Engineer: How does a nanobody grip a surface where acidic side chains, hydrophobic patches and exposed backbone sit side by side? That is the problem on this arthropod Nab N-terminal domain-containing protein.

Target: MTSIPGNEAELQLYRVMQRASLLAYYDTLLEMGGDDLQQLCEAGEEEFLEIMALVGMANKPLHVRRMQKALQEWFNNPGE

Starting nanobody: QVQLQESGGGLVQAGDSLRLSCAASGRTSSIYTMGWFRQAPGKEREFVAASIRSTFYRDSVKGRFTISRNNAKNTVYLQMNSLKPEDTAVYYCVASLVRKGWRLFKTSYYDYWGQGTQVTVSS

The two are predicted to dock like this:
Amino acid sequence: MTSIPGNEAELQLYRVMQRASLLAYYDTLLEMGGDDLQQLCEAGEEEFLEIMALVGMANKPLHVRRMQKALQEWFNNPGE
Amino acid sequence: QVQLQESGGGLVQAGDSLRLSCAASGRTSSIYTMGWFRQAPGKEREFVAASIRSTFYRDSVKGRFTISRNNAKNTVYLQMNSLKPEDTAVYYCVASLVRKGWRLFKTSYYDYWGQGTQVTVSS
Repeated sequence: MTSIPGNEAELQLYRVMQRASLLAYYDTLLEMGGDDLQQLCEAGEEEFLEIMALVGMANKPLHVRRMQKALQEWFNNPGE
Repeated sequence: QVQLQESGGGLVQAGDSLRLSCAASGRTSSIYTMGWFRQAPGKEREFVAASIRSTFYRDSVKGRFTISRNNAKNTVYLQMNSLKPEDTAVYYCVASLVRKGWRLFKTSYYDYWGQGTQVTVSS
């Protein structure tokens, strides 16, 4: 069961991951400090892949690509 | 003001196990993340593992090392199984008081560092 977002930053992460069909990773990302989507979008490629490895996504390259795309879409049109 | 004290290092043969311990003292009620870095001679410190509620590992130790934490004792442990000569390093206990974003693998994430304990794995 996925945690319920308790503030706007958590909700934004939730929605990004929901659109990417990656909610299975939501609690782990949130625990790491992942409610700051702007910081995640500002990560370089090597650093982003390290984060994806830490949350257990690196062995699933299509999941990583969906996350990248969802983050780019959020960055280009931040909102609820 | 947190102090970290490691113990449990030593000399072992490849394939052996070791268990490191790190006790935190001081303002320990605020500790959010505890973990381990290591540094081999001539190399930079590298991330090994971290514990919040979940656990996080560098890829090269996954399946061999297990981090665990006893919050009542403010102690973190690193169980190291199937040790390889490549694991030879000084192992440092680390802690951060707050969630600082995504970069658990960076030294700058951690405000508190222990003195280090030597782990040597001979072939």

Analyst: Burying such a surface means replacing the water around its polar groups with new partners. Every structure and effect here is computed, with a model's assessment of the interface standing in for measurement. Numbering is sequential along each chain, not an antibody scheme, and mutations are always the binder's.

Engineer: Does p.Arg99Lys, in CDR3, hurt binding?

Analyst: No, predicted binding is essentially unchanged. Lysine keeps arginine's hydrogen bond to the target's Leu30 backbone and its contact with Gly33, but loses Met32 and the Asp35 salt bridge, which therefore seem dispensable. The starting design remains the current lead.

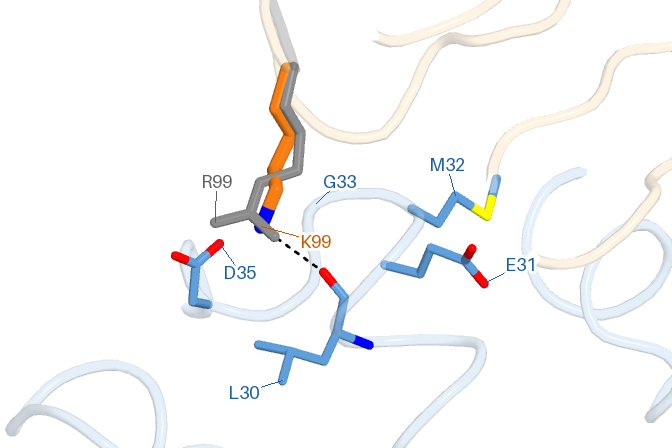
The p.Arg99Lys site near Leu30, Gly33 and Asp35, with the old side chain gray, the new one orange and target residues blue. Each close-up shows one of several predicted models, with close polar atoms joined by dashes; the text goes by what most predictions agree on, which may be fewer bonds.

Engineer: Do p.Ile52Tyr and p.Tyr57Phe, in CDR2, improve binding?

Analyst: No, they make predicted binding worse. In the current lead, Ile52 rests against the target's Glu31, and Tyr57 grazes its Leu54. The variant has no reliable placement, so neither the added bulk nor the missing hydroxyl can be blamed, and both mutations are dropped.

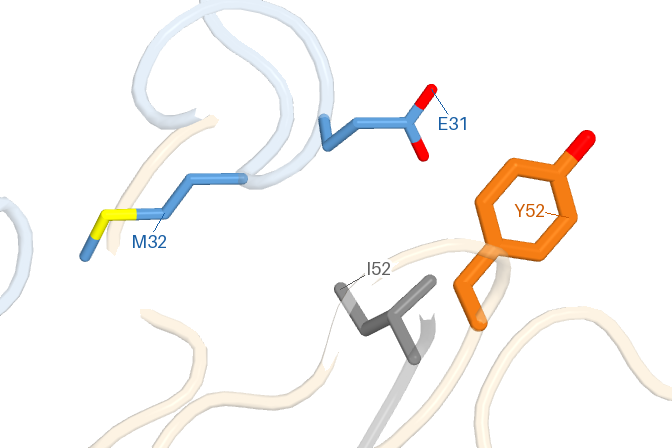
The p.Ile52Tyr site beside target Glu31 and Met32.

Engineer: Is the CDR3 variant with p.Gly101Leu and p.Trp102Lys worth pursuing?

Analyst: No, it is predicted to bind worse. Gly101 only brushes the target, but Trp102 nestles among target Leu29, Gly33, Gly34, Gln39, Leu40 and Ile51. A charge may suit that hydrophobic setting poorly, or leucine may crowd the loop; no dependable pose emerges to tell us.

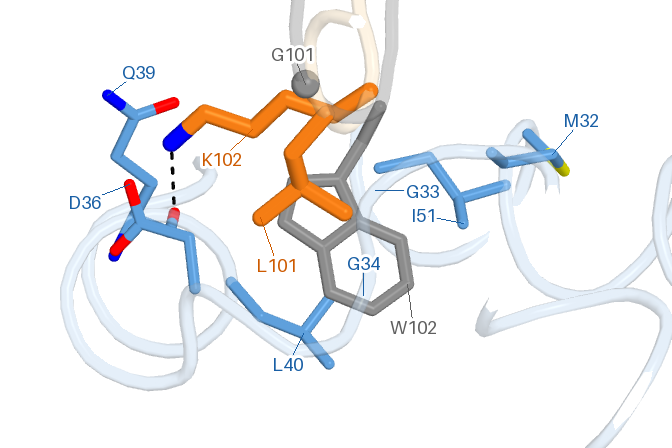
The p.Gly101Leu and p.Trp102Lys sites near target Gly33, Gln39, Leu40 and Ile51.

Engineer: If the binder carried p.Ile52Arg and p.Arg99Ser, would binding get stronger?

Analyst: No, it would be expected to weaken. The pair replaces the isoleucine lying against target Glu31 and the arginine reaching target Leu30 and Asp35. Arginine beside glutamate sounds attractive, but the model cannot place this variant confidently. The starting design stays.

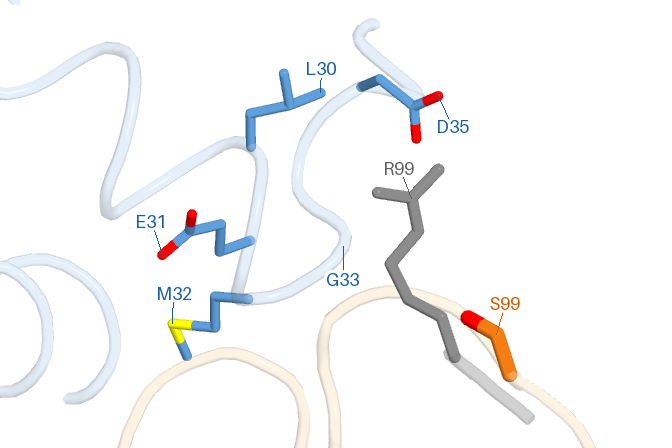
The p.Arg99Ser site near target Leu30, Gly33 and Asp35.

Engineer: Does p.Trp102Tyr reduce affinity?

Analyst: No, predicted affinity increases, making this the current lead. Tyrosine keeps the packing against target Leu29, Leu40 and Ile51, adds Met32, and hydrogen-bonds to the backbone of Gly34 instead of Asp36. A smaller ring with a polar tip apparently fits better, even though binder Arg99 loses its salt bridge and framework Lys62 its bond to target Ala53.

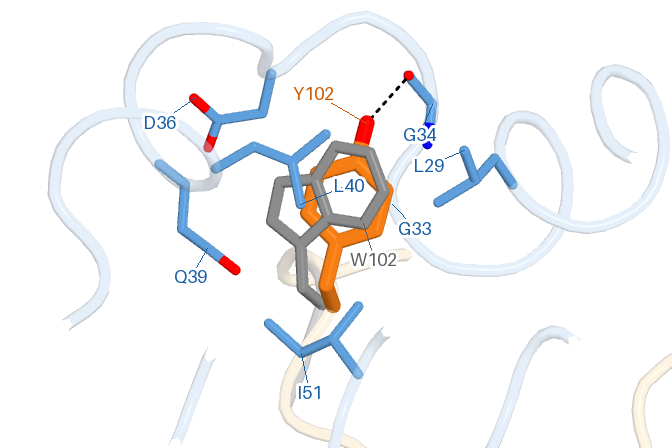
The p.Trp102Tyr site among target Leu29, Gly34, Asp36, Leu40 and Ile51.

Engineer: Are p.Arg103Tyr and p.Leu104Ile, further along CDR3, neutral together?

Analyst: No, they are predicted to be beneficial, and both enter the current lead. The pose shifts. Position 103 trades a salt bridge with target Glu47 for packing against Met32, Gly33, Gly34 and Ile51. Ile104 keeps leucine's contact with target Met32 and adds a bond between their backbones, while binder Arg99 now pairs with target Glu10. Closer packing may outweigh the lost Glu47 pairing, but the credit cannot be divided.

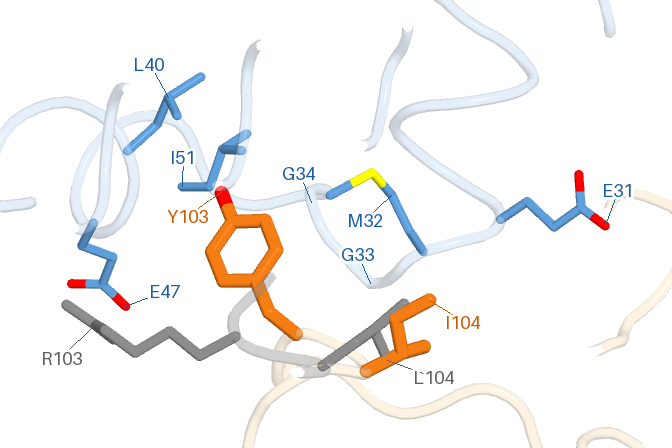
The p.Arg103Tyr and p.Leu104Ile sites near target Met32, Glu47 and Ile51.

Engineer: Does p.Phe56Arg, in CDR2, hurt binding?

Analyst: Yes, it hurts predicted binding badly and is discarded. Phenylalanine covers target Thr28, Glu31, Met32 and Leu54, whereas arginine yields no trustworthy pose. This helical patch probably needs hydrophobic cover more than a partner for its glutamate.

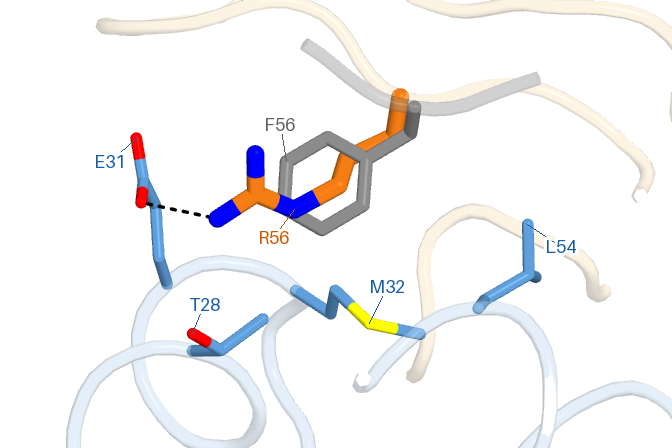
The p.Phe56Arg site facing target Thr28, Glu31, Met32 and Leu54.

Engineer: Does p.Gly101Ala improve binding?

Analyst: No, predicted binding is far worse. Glycine's backbone bonds to target Gln39; with alanine the pose shifts, and the residue instead packs against target Met32 and bonds to its backbone. Contacts are both gained and lost elsewhere, and they don't explain the drop. Perhaps the loop needs a shape that only glycine adopts easily, so glycine stays.

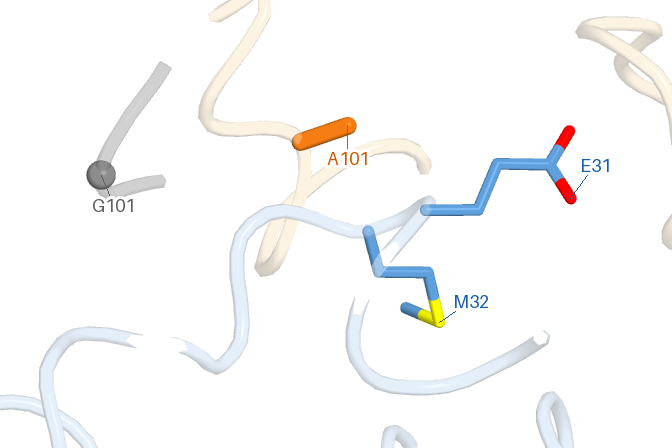
The p.Gly101Ala site near target Glu31 and Met32, with the old binder laid onto the new pose.

Engineer: Is the CDR3 variant with p.Lys100Val and p.Tyr103Asp worth pursuing?

Analyst: No, it is predicted to bind far worse, and in a different pose. Lys100 only skims target Gly33, while Val100 lands among target Cys41, Phe48, Gln68, Leu71 and Gln72. Asp103 gives up tyrosine's packing and bonds to the backbone of target Glu45, close to its negative charge. Repulsion and the lost ring plausibly contribute, though neither mutation is isolated.

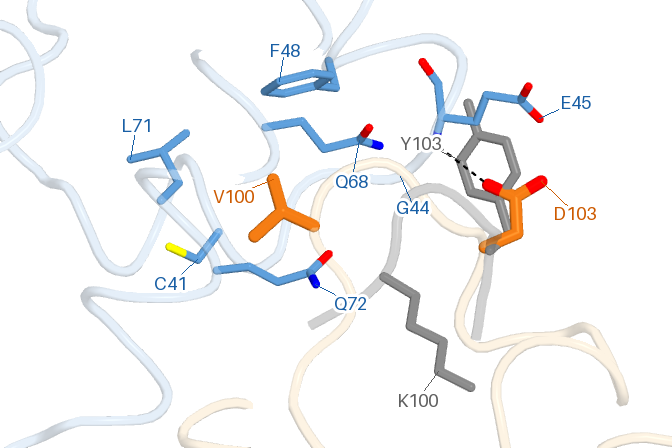
The p.Lys100Val and p.Tyr103Asp sites near target Glu45, Phe48 and Leu71, with the old binder laid onto the new pose.

Engineer: If the binder carried p.Tyr32Lys, in CDR1, would binding get stronger?

Analyst: No, predicted binding would stay about the same, and the current lead stands. By now Tyr32 hardly reaches target Glu31, and lysine finds no lasting partner. Binder Arg99 also loses its salt bridge to target Glu10, suggesting that pairing matters little.

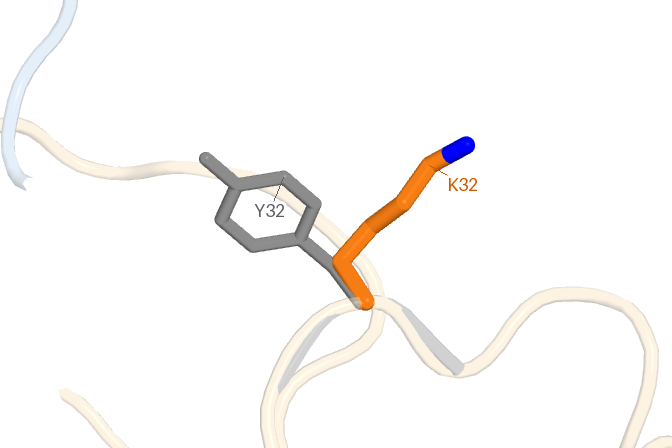
The p.Tyr32Lys site, with the old binder laid onto the new pose and no target residue close enough to draw.

Engineer: Do p.Arg99His and p.Tyr103Ile reduce affinity?

Analyst: Yes, predicted affinity falls sharply. Histidine exchanges the bridge to target Glu10 for contact with Gly33, and isoleucine only grazes target Gln39 and Ile51. Since that bridge seems expendable, losing tyrosine's broad packing is the likelier cause, though the pair leaves this unproven.

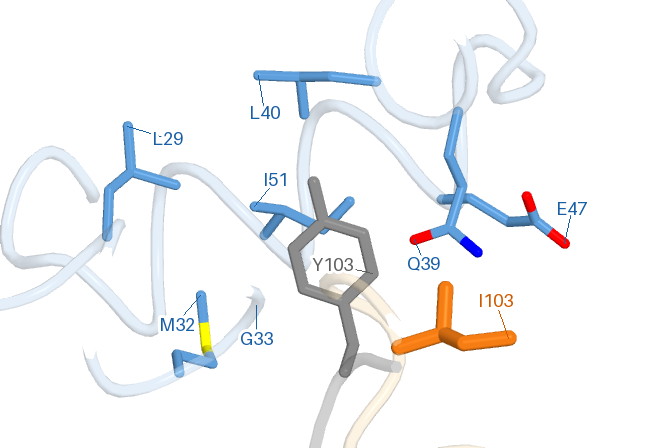
The p.Tyr103Ile site near target Met32, Gln39 and Ile51.

Engineer: Are p.Gly101Gln and p.Phe105Tyr, both in CDR3, neutral?

Analyst: No, they are predicted to be highly detrimental, with no credible pose. In the current lead, Gly101 bonds to target Gln39, and Phe105 lies along target Glu47, Glu50, Ile51 and Leu54. The alanine result makes losing glycine suspect, so the added hydroxyl cannot be judged.

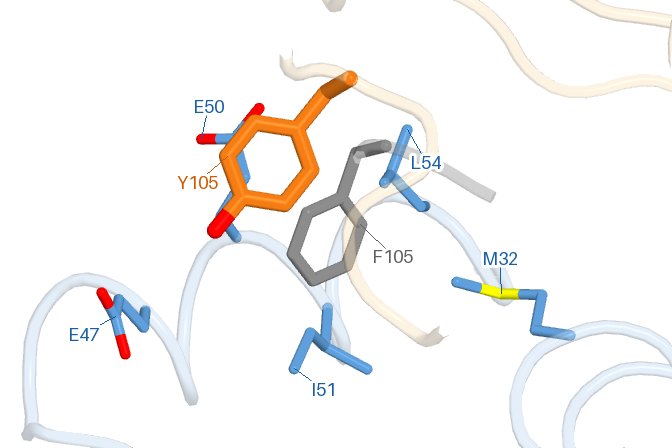
The p.Phe105Tyr site along target Glu47, Glu50, Ile51 and Leu54.

Engineer: Do p.Ser54Gly, in CDR2, and p.Arg99Asn hurt binding?

Analyst: No, they help predicted binding, and both join the current lead. Gly54 gives up serine's hydrogen bonds to target Glu31, while Asn99 swaps the Glu10 bridge for a bond to the target's Gly33 backbone. The pose shifts, bringing binder Ile52 onto target Met32 and the backbone of binder Lys100 to target Gln39. Smaller residues may let the loops seat better, but either mutation could be responsible.

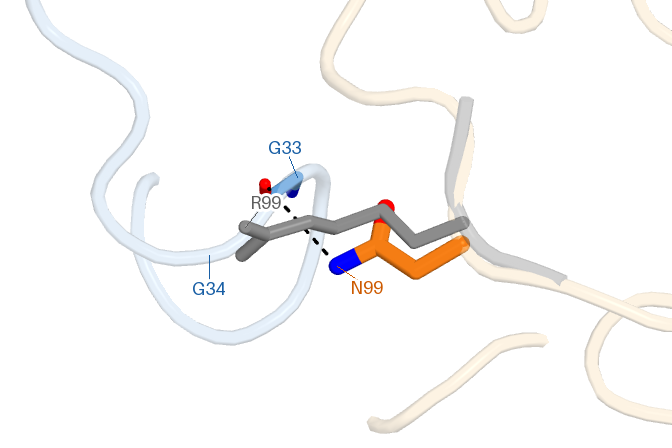
The p.Arg99Asn site beside target Gly33 and Gly34, with the old binder laid onto the new pose.

Engineer: Do p.Arg53His, in CDR2, and p.Asn99Thr improve binding?

Analyst: No, predicted binding is much worse, and the placement is uncertain. Arg53 lies against target Glu31 and bonds to the Leu30 backbone, as Asn99 does to Gly33. The shorter replacements may not reach those partners, and neither is kept.

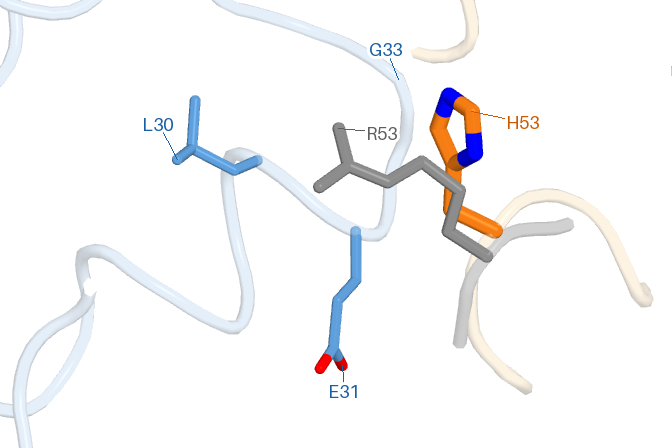
The p.Arg53His site near target Leu30, Glu31 and Gly33.

Engineer: Is p.Tyr103Trp worth pursuing?

Analyst: No, it is predicted to bind far worse. In the current lead's pose, Tyr103 packs against target Gln39, Ala43, Glu47 and Ile51 and hydrogen-bonds to Glu47. Tryptophan touches the same residues but loses that bond, and binder Asn99 loses its bond to target Gly33. Aromatic bulk alone appears insufficient.

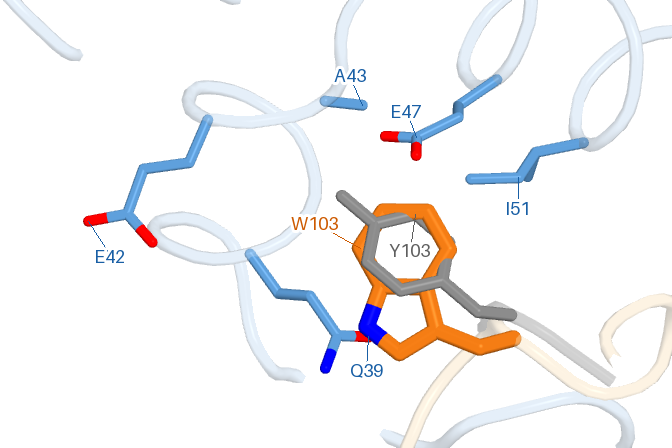
The p.Tyr103Trp site among target Gln39, Ala43, Glu47 and Ile51.

Engineer: If the binder carried p.Asn99Ser and p.Tyr102Ile, would binding get stronger?

Analyst: No, it would be expected to weaken greatly. Serine loses asparagine's bond to target Gly33. Isoleucine still touches target Leu40 and Ile51, but lacks tyrosine's contacts with Leu29 and Met32 and its bonds to Gly34 and Gln39. Binder Lys100 also lets go of target Gln39. The pair seems to unravel the loop's hydrogen bonding.

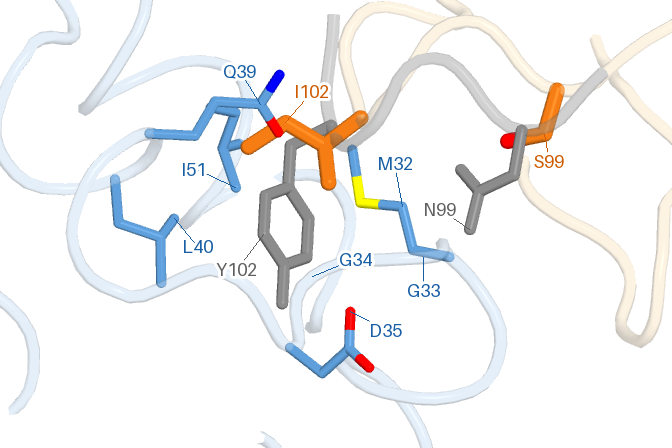
The p.Asn99Ser and p.Tyr102Ile sites near target Gly33, Gly34, Gln39 and Leu40.

Engineer: Which design comes out best overall?

Analyst: The one carrying p.Ser54Gly, p.Arg99Asn, p.Trp102Tyr, p.Arg103Tyr and p.Leu104Ile. It is predicted to bind far better than the start, with moderate confidence in its interface.

Its sequence: QVQLQESGGGLVQAGDSLRLSCAASGRTSSIYTMGWFRQAPGKEREFVAASIRGTFYRDSVKGRFTISRNNAKNTVYLQMNSLKPEDTAVYYCVASLVNKGYYIFKTSYYDYWGQGTQVTVSS

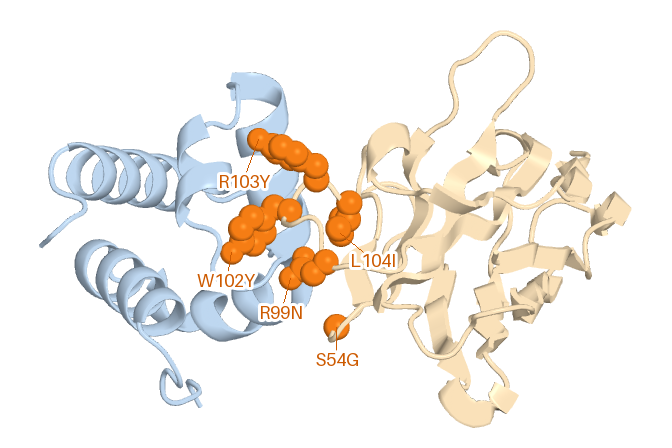
The final complex, with the target pale blue, the binder pale orange and side chains that differ from the start as orange spheres.

Engineer: What does this target want from a binder?

Analyst: The predictions favor hydrophobic cover with well-placed hydrogen bonds. Binder Tyr102 sits among target Leu29, Met32, Leu40 and Ile51 while bonding to the Gly34 backbone, and binder Tyr103 combines packing with a bond to target Glu47. Binder Phe56, Ile104 and Phe105 cover the target's Met32, Ile51 and Leu54 between them. Binder Arg53 and Asn99 supply polar groups to the target's backbone, though their support comes only from paired mutations. The predictions also favor keeping glycine at binder position 101, and avoiding arginine at 56, tryptophan at 103 and, less certainly, non-aromatic residues at 102 or 103. Despite the target's acidity, they give little reason to trade packing for salt bridges.